# A nanobody against the bacterial UPF0225 protein JI739_15525

The starting design was a 120-residue nanobody (VHH) that sat on the bacterial UPF0225 protein JI739_15525 mainly through its CDR3 loop.

Target sequence: MPSDDSNDPCPCGRSDARARPLPFGRCCGPYLRGDAPAPDAEALMRSRYSAFVRQQPEYLLATWHPSTRPAQLQLEPGLRWLGLEVRRHRSLGADRAEVEFVARSRPRSGAAVRLHERSRFVREDGRWTYVDGDLS

Starting nanobody: QLQLVESGGGLVQPGGSLRLSCEASGFTVSRNTMAWYRQAPGKQRELVAFIISTGSTYYADSVKGRFTISRDNAKNTVYLQMNSLRPEDTAIYYCAKLISGAFVLTVDYWGKGTPVTVSS

Here is the predicted structure of the unmutated complex.
């Protein structure tokens, strides 16, 4: 395996109970490596944010629900990720959830973009996947 | 079944204006994020502007203040009004239907493109 940054703060910004940033290797890293599936919708959502930051389109496609998955995913190489704020995680039963978040990024040729979305997730065959969401 | 048909491109002098149109079928424009991209010869395709379902708009720095994205929901059509055109705006312009990847908008469907040439 290439050297990774498992001791770096996880890109998703999750913190422990003392507000200390979790290291990548103890947060999203195992999910991105395929060591375990994300255990809930928020973990999946955070792992997908980390996958965008780390330019891992295969993980993004694999965790996208087939009904909404794009045929190809091209990640913009100059996109800089400025942060993720999870606003709300709502369970809608054992196999459905919503996660509301704000994420900010700066494309190579443009102003910072603020994305505010309430995302929908489903669990099928023991795996959570991203379906779609409502932007605001 | 989904279709995006661009029109309004052409040859224009620097400082001129063009309005691009993108008529959609097979889905409702107002319920989706719609975008304009462009690709100049020898360059990567780049985002120009997008409009989300609430009507909020976003622009690349290179076009802000000169270009305006808008839509007409009754006609299921998206527009790009391009003012103060410059030779560096020369490109093929593509309409796109975007979907959210939760953190980045990604293209679900591309139009065929309409060429714009701004010649000195």
């Amino acid at each position: 395996m290439p050297s990774d940054d498992s001791n770096d703060p996880c890109p998703c910004g999750r913190s422990d109970a003392r507000a200390r940033p979790l290291p990548f290797g103890r947060c999203c890293g195992p999910y991105l490596r395929g060591d375990a599936p994300a255990p809930d919708a928020e973990a999946l959502m955070r792992s997908r944010y980390s996958a965008f930051v780390r330019q891992q389109p295969e993980y993004l496609l694999a965790t996208w629900h087939p009904s909404t998955r794009p045929a190809q995913l091209q990640l913009e190489p100059g996109l800089r990720w400025l942060g993720l704020e999870v606003r709300r995680h709502r369970s809608l039963g054992a196999d459905r959830a919503e996660v509301e978040f704000v994420a900010r990024s700066r494309p190579r040729s443009g102003a910072a973009v603020r994305l505010h979305e309430r995302s929908r997730f489903v669990r099928e065959d023991g795996r959570w996947t991203y379906v779609d969401g409502d932007l605001s | 079944q989904l279709q995006l048909v661009e029109s309004g491109g052409g040859l224009v002098q620097p400082g001129g204006s063009l309005r691009l149109s993108c008529e959609a079928s097979g889905f409702t424009v107002s319920r989706n994020t719609m975008a304009w991209y462009r690709q100049a010869p020898g360059k990567q395709r780049e985002l120009v502007a997008f409009i989300i379902s609430t009507g909020s708009t976003y622009y690349a720095d290179s076009v802000k203040g000169r270009f305006t994205i808008s839509r007409d929901n009754a006609k299921n059509t998206v527009y790009l009004q391009m003012n103060s055109l410059r030779p560096e705006d020369t490109a093929i312009y593509y309409c796109a239907k975007l979907i959210s990847g939760a953190f980045v908008l990604t293209v679900d469907y591309w139009g065929k493109g309409t060429p714009v040439t701004v010649s000195s």

All structures and effects of mutation were computed rather than measured. Residues are numbered sequentially along each chain, not by an antibody scheme.

In CDR3, F103 occupied a largely hydrophobic pocket formed by target M45, R48, Y49, F52, W81, L84, F101 and A103. Around it, binder A102 met target F101 and Y130, V104 lay against target F52, and I99 reached target W64 and P70. From CDR2, I52 touched target L135 and Y58 touched target V113, while framework Q44 hydrogen-bonded to target R108. Each mutant was made from, and compared with, the best design up to that point, called the baseline.

## The flanks of the interface

The first mutation, T106→I, replaced a CDR3 threonine that had no consistent contact with the target. After this change, the nanobody was predicted to bind more tightly, and the mutant became the baseline. I106 rested against target L73, so exchanging a hydroxyl for a longer hydrocarbon branch probably extended the hydrophobic interface to this target loop.

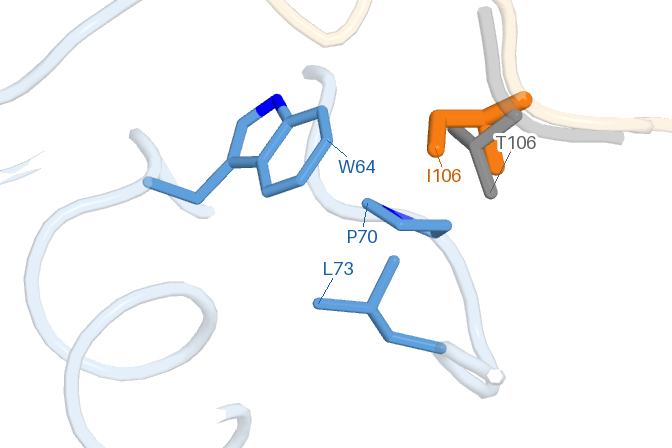
T106→I near target W64, P70 and L73, with the old side chain in gray, the new one in orange and target residues in blue. Only one of the repeated predictions is pictured each time, with dashes for its possible hydrogen bonds; a bond that most other predictions lack is treated as absent in the text.

I52→H + Y58→L altered CDR2, where the isoleucine touched target L135 and S136 and the tyrosine covered target V113. Carrying both mutations, the nanobody was predicted to be a far weaker binder than the baseline, and the pair was dropped. H52 met target D134 and L135 and hydrogen-bonded to the latter's backbone, and binder L105 also reached L135, but L58 found no lasting partner. Losing the aromatic cover on V113, placing a polar ring beside L135, or both may have been responsible.

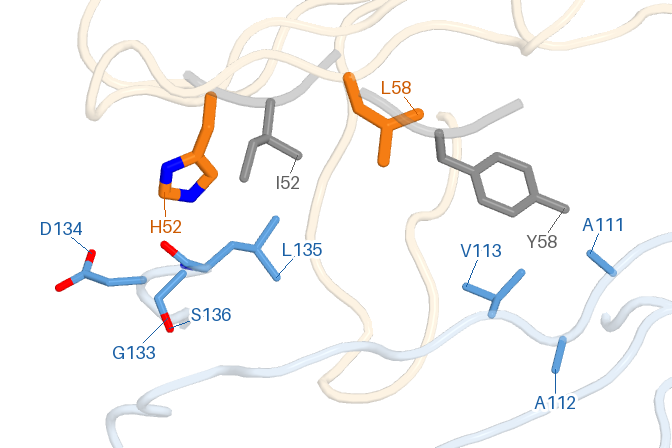
I52→H + Y58→L beside target A111 to V113 and G133 to S136.

L105→W enlarged a CDR3 leucine that lay against target L115. Against the baseline, it was predicted to leave the nanobody a poorer binder, so leucine stayed. W105 kept target L115 and added target L135. The contacts did not explain the loss, although the rigid indole may have fitted this aliphatic patch less comfortably.

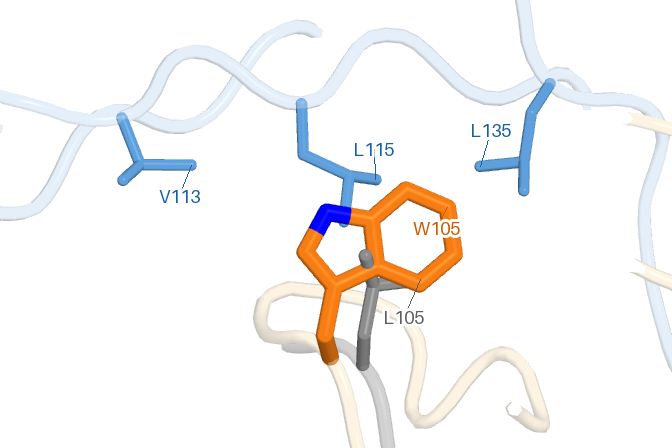
L105→W with target V113, L115 and L135.

V104→S put a small polar residue where the CDR3 valine touched target F52 and W81. The predicted affinity roughly equalled that of the baseline, which was retained. S104 stayed against F52 but no longer reached W81, suggesting that this contact contributed little.

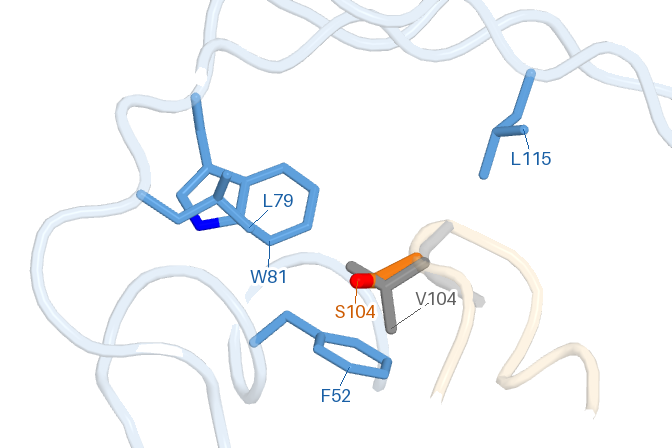
V104→S with target F52, L79, W81 and L115.

## CDR3 in and around the aromatic pocket

F103→I removed the binder's ring from the pocket bounded by target M45, Y49, F52, W81 and their neighbours. After the mutation, the nanobody was expected to bind much as before, and the baseline stood. I103 kept target Y49, F52, W81, F101 and A103 but lost M45, R48 and L84, while the backbone of binder G101 gained a hydrogen bond to target R48. Either that bond compensated, or the ring mattered less than its extensive contacts implied.

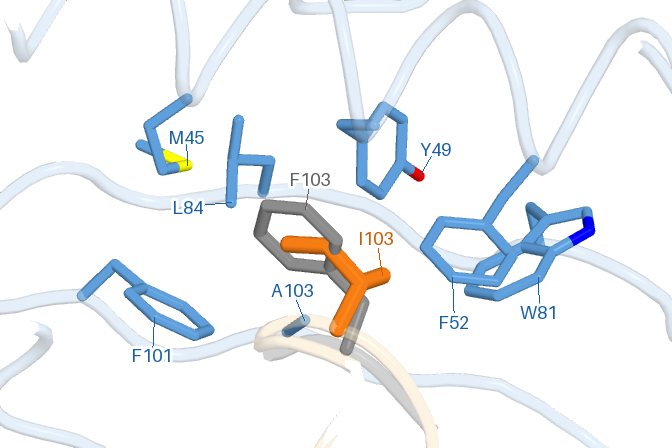
F103→I among target M45, Y49, F52, W81, L84, F101 and A103.

A102→G removed the methyl group of a CDR3 alanine that touched target F101 and Y130. With glycine there, the nanobody was predicted to be a stronger binder, and the mutation joined T106→I in the baseline. The G102 backbone hydrogen-bonded to target Y130, as alanine's had in the starting design, and binder G101 bonded to target R48. Glycine's small size and conformational freedom probably let the loop settle against these polar groups. The R48 bond alone was an uncertain explanation, since it had also appeared with F103→I without a net gain.

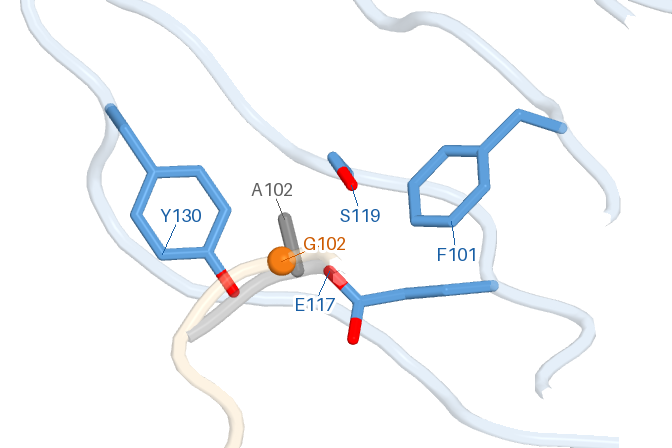
A102→G with target F101, E117, S119 and Y130.

I99→N + L105→K made two hydrophobic CDR3 positions polar. In the baseline, I99 only grazed target T68 and P70, and L105 lay against target L115. Together the mutations were predicted to leave a far poorer binder and were not kept. The complex could not be modelled reliably, so no new contacts could be read. Burying a charged lysine beside L115 would plausibly be costly, but its effect could not be separated from that of the asparagine.

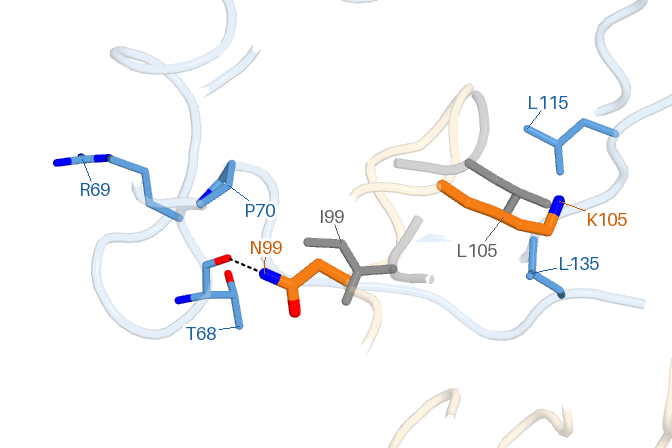
I99→N + L105→K with target T68, R69, P70, L115 and L135.

F103→W offered a larger ring to the pocket, where phenylalanine spanned target residues from M45 and Y49 to L84 and A103. The computed affinity trailed that of the baseline, and the mutant was set aside. W103 gained target L60 but lost L84 and A103, while binder I106 reached target F52. The indole was probably too bulky to sit as phenylalanine had.

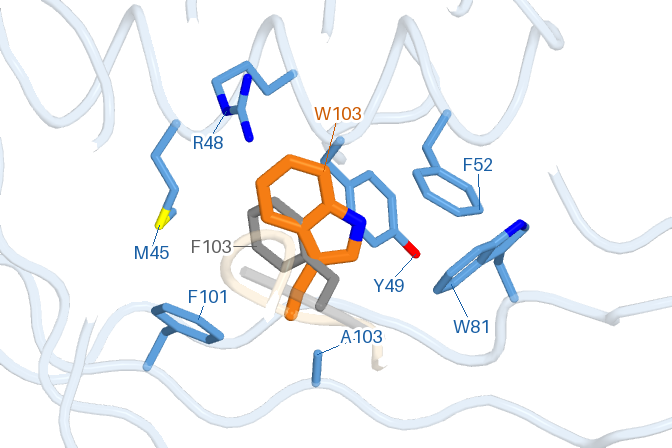
F103→W among target M45, R48, Y49, F52, W81, F101 and A103.

G102→V added a branched side chain to the binder glycine whose backbone bonded to target Y130. After this mutation, the nanobody was predicted to bind far more loosely, and glycine was kept. V102 lost that bond and met target F52, W64 and L73, and the whole nanobody shifted. Binder G101 now bonded to target E117 and Y130, and I99 reached target W64, but binder I52, Y58 and D61 parted from target S136, V113 and A111, respectively. Making room for valine apparently disturbed contacts well beyond CDR3.

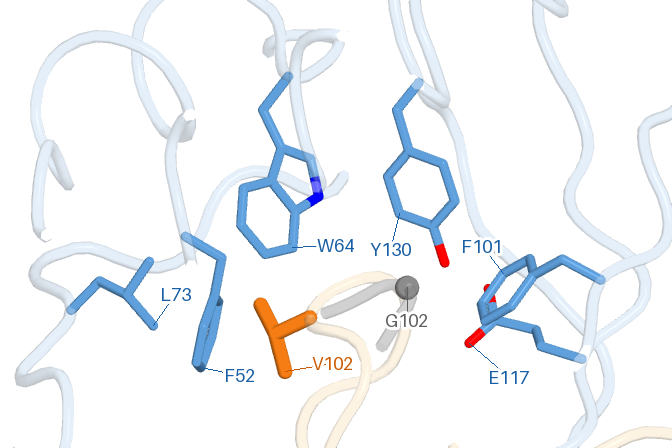
G102→V with target F52, W64, L73, E117 and Y130.

F103→P exchanged the binder's pocket-filling phenylalanine, held among target Y49, F52 and W81, for a compact ring that restricts the backbone. Carrying proline, the nanobody was expected to bind about as well as the baseline, which remained in place. P103 kept most of the pocket contacts, losing target W81 and A103, while binder I99 gained target W64 and I106 gained target F52. As with isoleucine, the pocket did not seem to require an aromatic occupant.

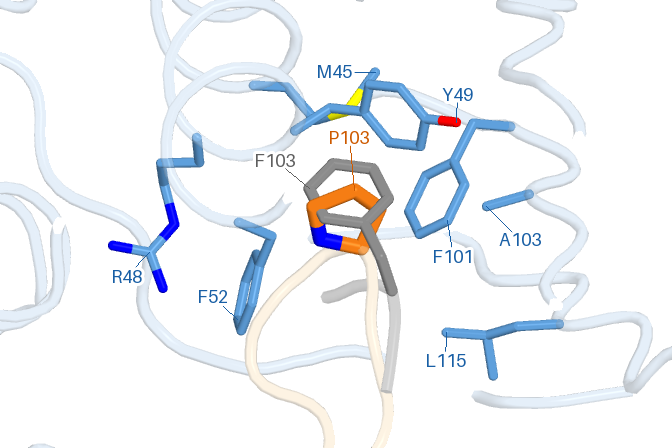
F103→P among target M45, R48, Y49, F52, F101 and A103.

G102→R introduced a long, positively charged side chain where the binder's backbone bonded to target Y130. Against the baseline, it was predicted to give a much poorer binder and was discarded. R102 lay on target F52 and W64, close to the like charge of target R48. Binder S100 and G101 lost their hydrogen bonds to target E117 and R48, and F103 left target W81, although binder V104, L105 and I106 picked up target L79, V113 and F52. Repulsion may have contributed, but the similar result with neutral valine pointed to bulk as the shared problem.

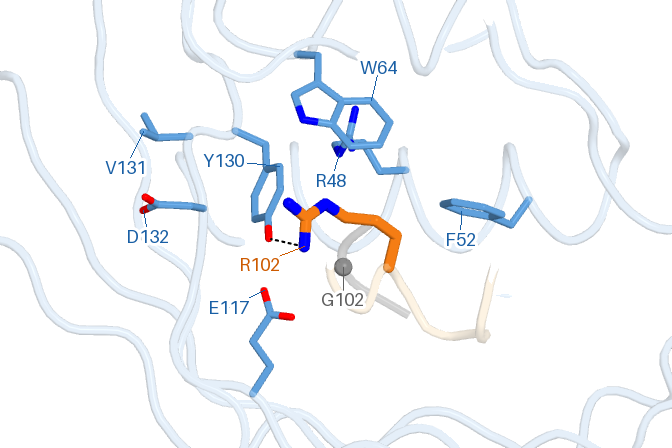
G102→R with target R48, F52, W64, E117 and Y130.

S56→G + F103→S combined a change at a CDR2 serine that made no regular target contact with removal of the ring lodged among target M45, Y49, F52 and W81. The predicted affinity conferred by the pair exceeded that of the baseline, and both mutations were carried forward. G56 still had no partner, and S103 touched only target Y49 and F52. Elsewhere, framework E46 gained a hydrogen bond to target S109, and binder I99 met target W64. A smaller pocket residue or a more flexible CDR2 may have eased the overall fit, but neither mutation was tested alone.

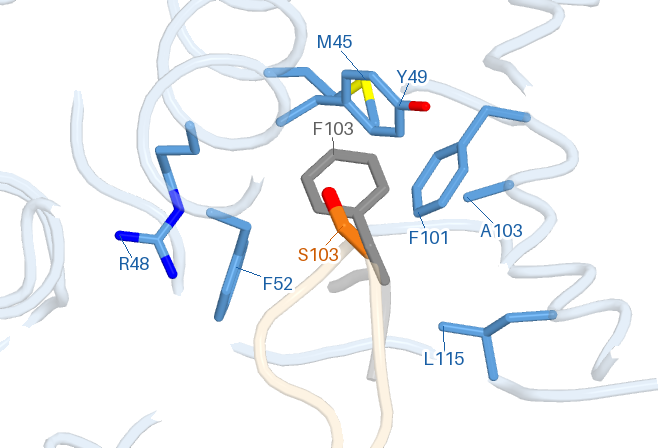
F103→S among target M45, R48, Y49, F52, F101 and A103.

## CDR3 beside target R48, E117 and Y130

G101→N gave a side chain to the CDR3 glycine whose backbone hydrogen-bonded to target R48. After the change, the nanobody was expected to bind much more loosely, so the baseline kept glycine. N101 preserved the bond and touched target F52 and W64. Binder Q44 gained contact with target R108, while Y58 lost target A111. The amide probably crowded an aromatic surface that glycine could approach closely.

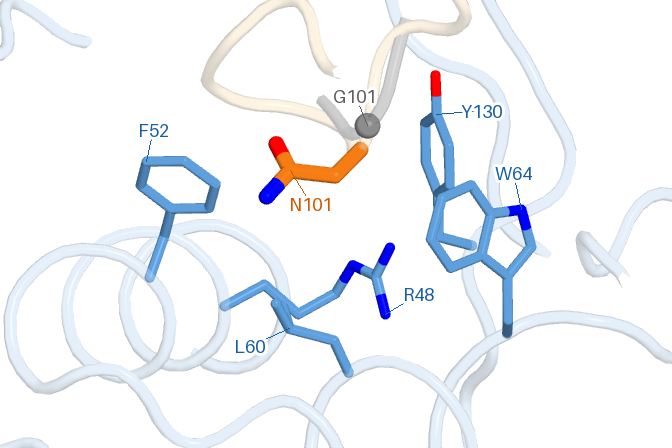
G101→N with target R48, F52, L60, W64 and Y130.

S100→A + V104→I removed a CDR3 hydroxyl that hydrogen-bonded to target E117 and Y130, and lengthened the valine lying against target F52 and W81. Carrying both, the nanobody was predicted to be a weaker binder than the baseline, and neither was retained. A100 kept only a backbone bond to Y130, while I104 had the same partners as valine. Binder G102 gained a backbone bond to target E117, but Y58 lost target A111 and I99 lost target W64 and P70. The missing hydroxyl was a plausible cause, though extra bulk at position 104 could not be excluded.

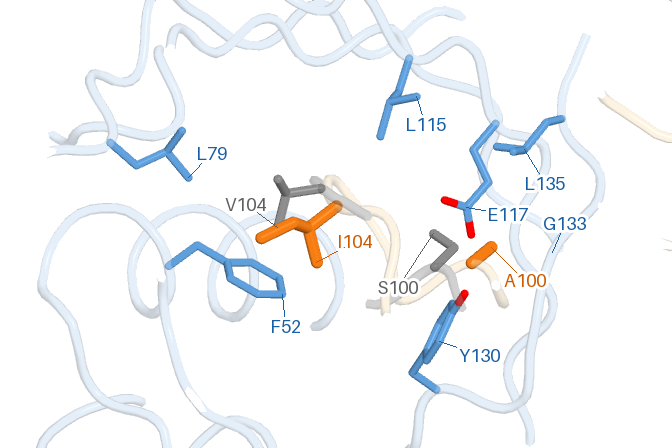
S100→A + V104→I with target F52, L79, L115, E117 and Y130.

G101→M placed a flexible, nonpolar side chain at the binder's backbone contact with target R48. Against the baseline, it was predicted to leave a far poorer binder and was dropped. M101 held the bond and reached target F52, L60 and W64, yet binder E46, Y58 and S103 lost their respective contacts with target S109, A111 and F52. Since polar asparagine had fared similarly, lack of room seemed a likelier cause than polarity.

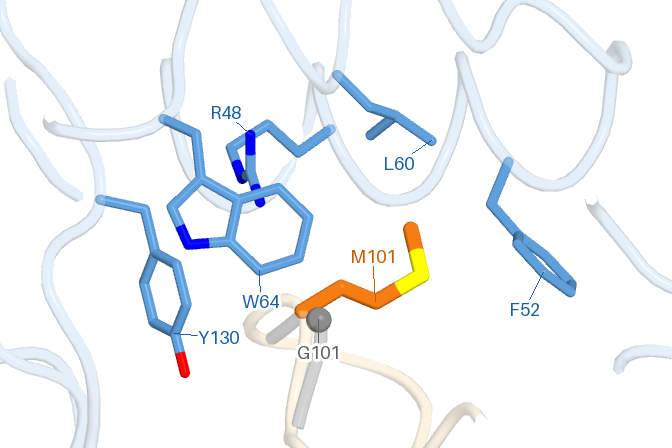
G101→M with target R48, F52, L60, W64 and Y130.

G101→F set an aromatic ring on the same binder glycine, again at the backbone bond to target R48. The modelled affinity fell far below that of the baseline, which was kept. No dependable placement of the nanobody emerged, so contacts offered no explanation, but the result agreed with a site too tight for a sizeable side chain.

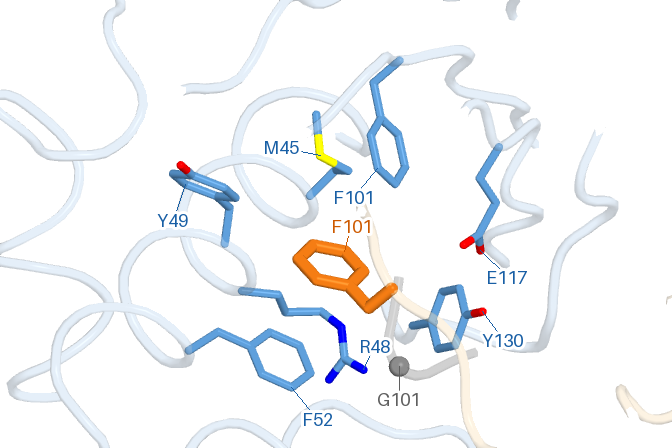
G101→F with target M45, R48, Y49, F52, E117 and Y130.

## The interface as a whole

The best design carried S56→G + A102→G + F103→S + T106→I. Its interface was modelled with confidence, and it was predicted to bind far better than the starting nanobody.

Final nanobody: QLQLVESGGGLVQPGGSLRLSCEASGFTVSRNTMAWYRQAPGKQRELVAFIISTGGTYYADSVKGRFTISRDNAKNTVYLQMNSLRPEDTAIYYCAKLISGGSVLIVDYWGKGTPVTVSS

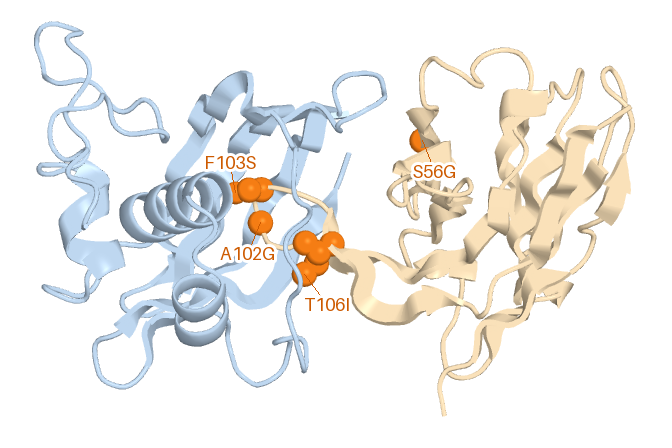
The whole final complex, with the target in pale blue, the nanobody in pale orange and the side chains that differ from the start as orange spheres.

For this target, the predictions favored a slim CDR3 segment that brought its backbone up to target R48 and Y130. That meant glycine at binder positions 101 and 102, and probably serine at 100 to hydrogen-bond with target E117 and Y130. The aromatic pocket did not appear to need filling: isoleucine and proline at binder position 103 were predicted to match phenylalanine, and serine served in the best design alongside G56.

Around this segment, the predictions favored medium-sized aliphatic residues: binder I106 against target F52, W64 and L73, L105 against target L115, and probably I99 against target W64 and P70. Binder position 104 accepted valine or serine. In CDR2, I52 and Y58, tested only together, were best left against target L135 and V113, with binder F50, D61 and E46 adding contacts along target S109 to V113.

The predictions disfavored bulk at binder positions 101 and 102, tryptophan at 103 or 105, and joint polar replacement of I99 and L105. Larger side chains often made new contacts while lowering predicted affinity, so the fit of the whole loop appeared to matter more than the reach of any one residue.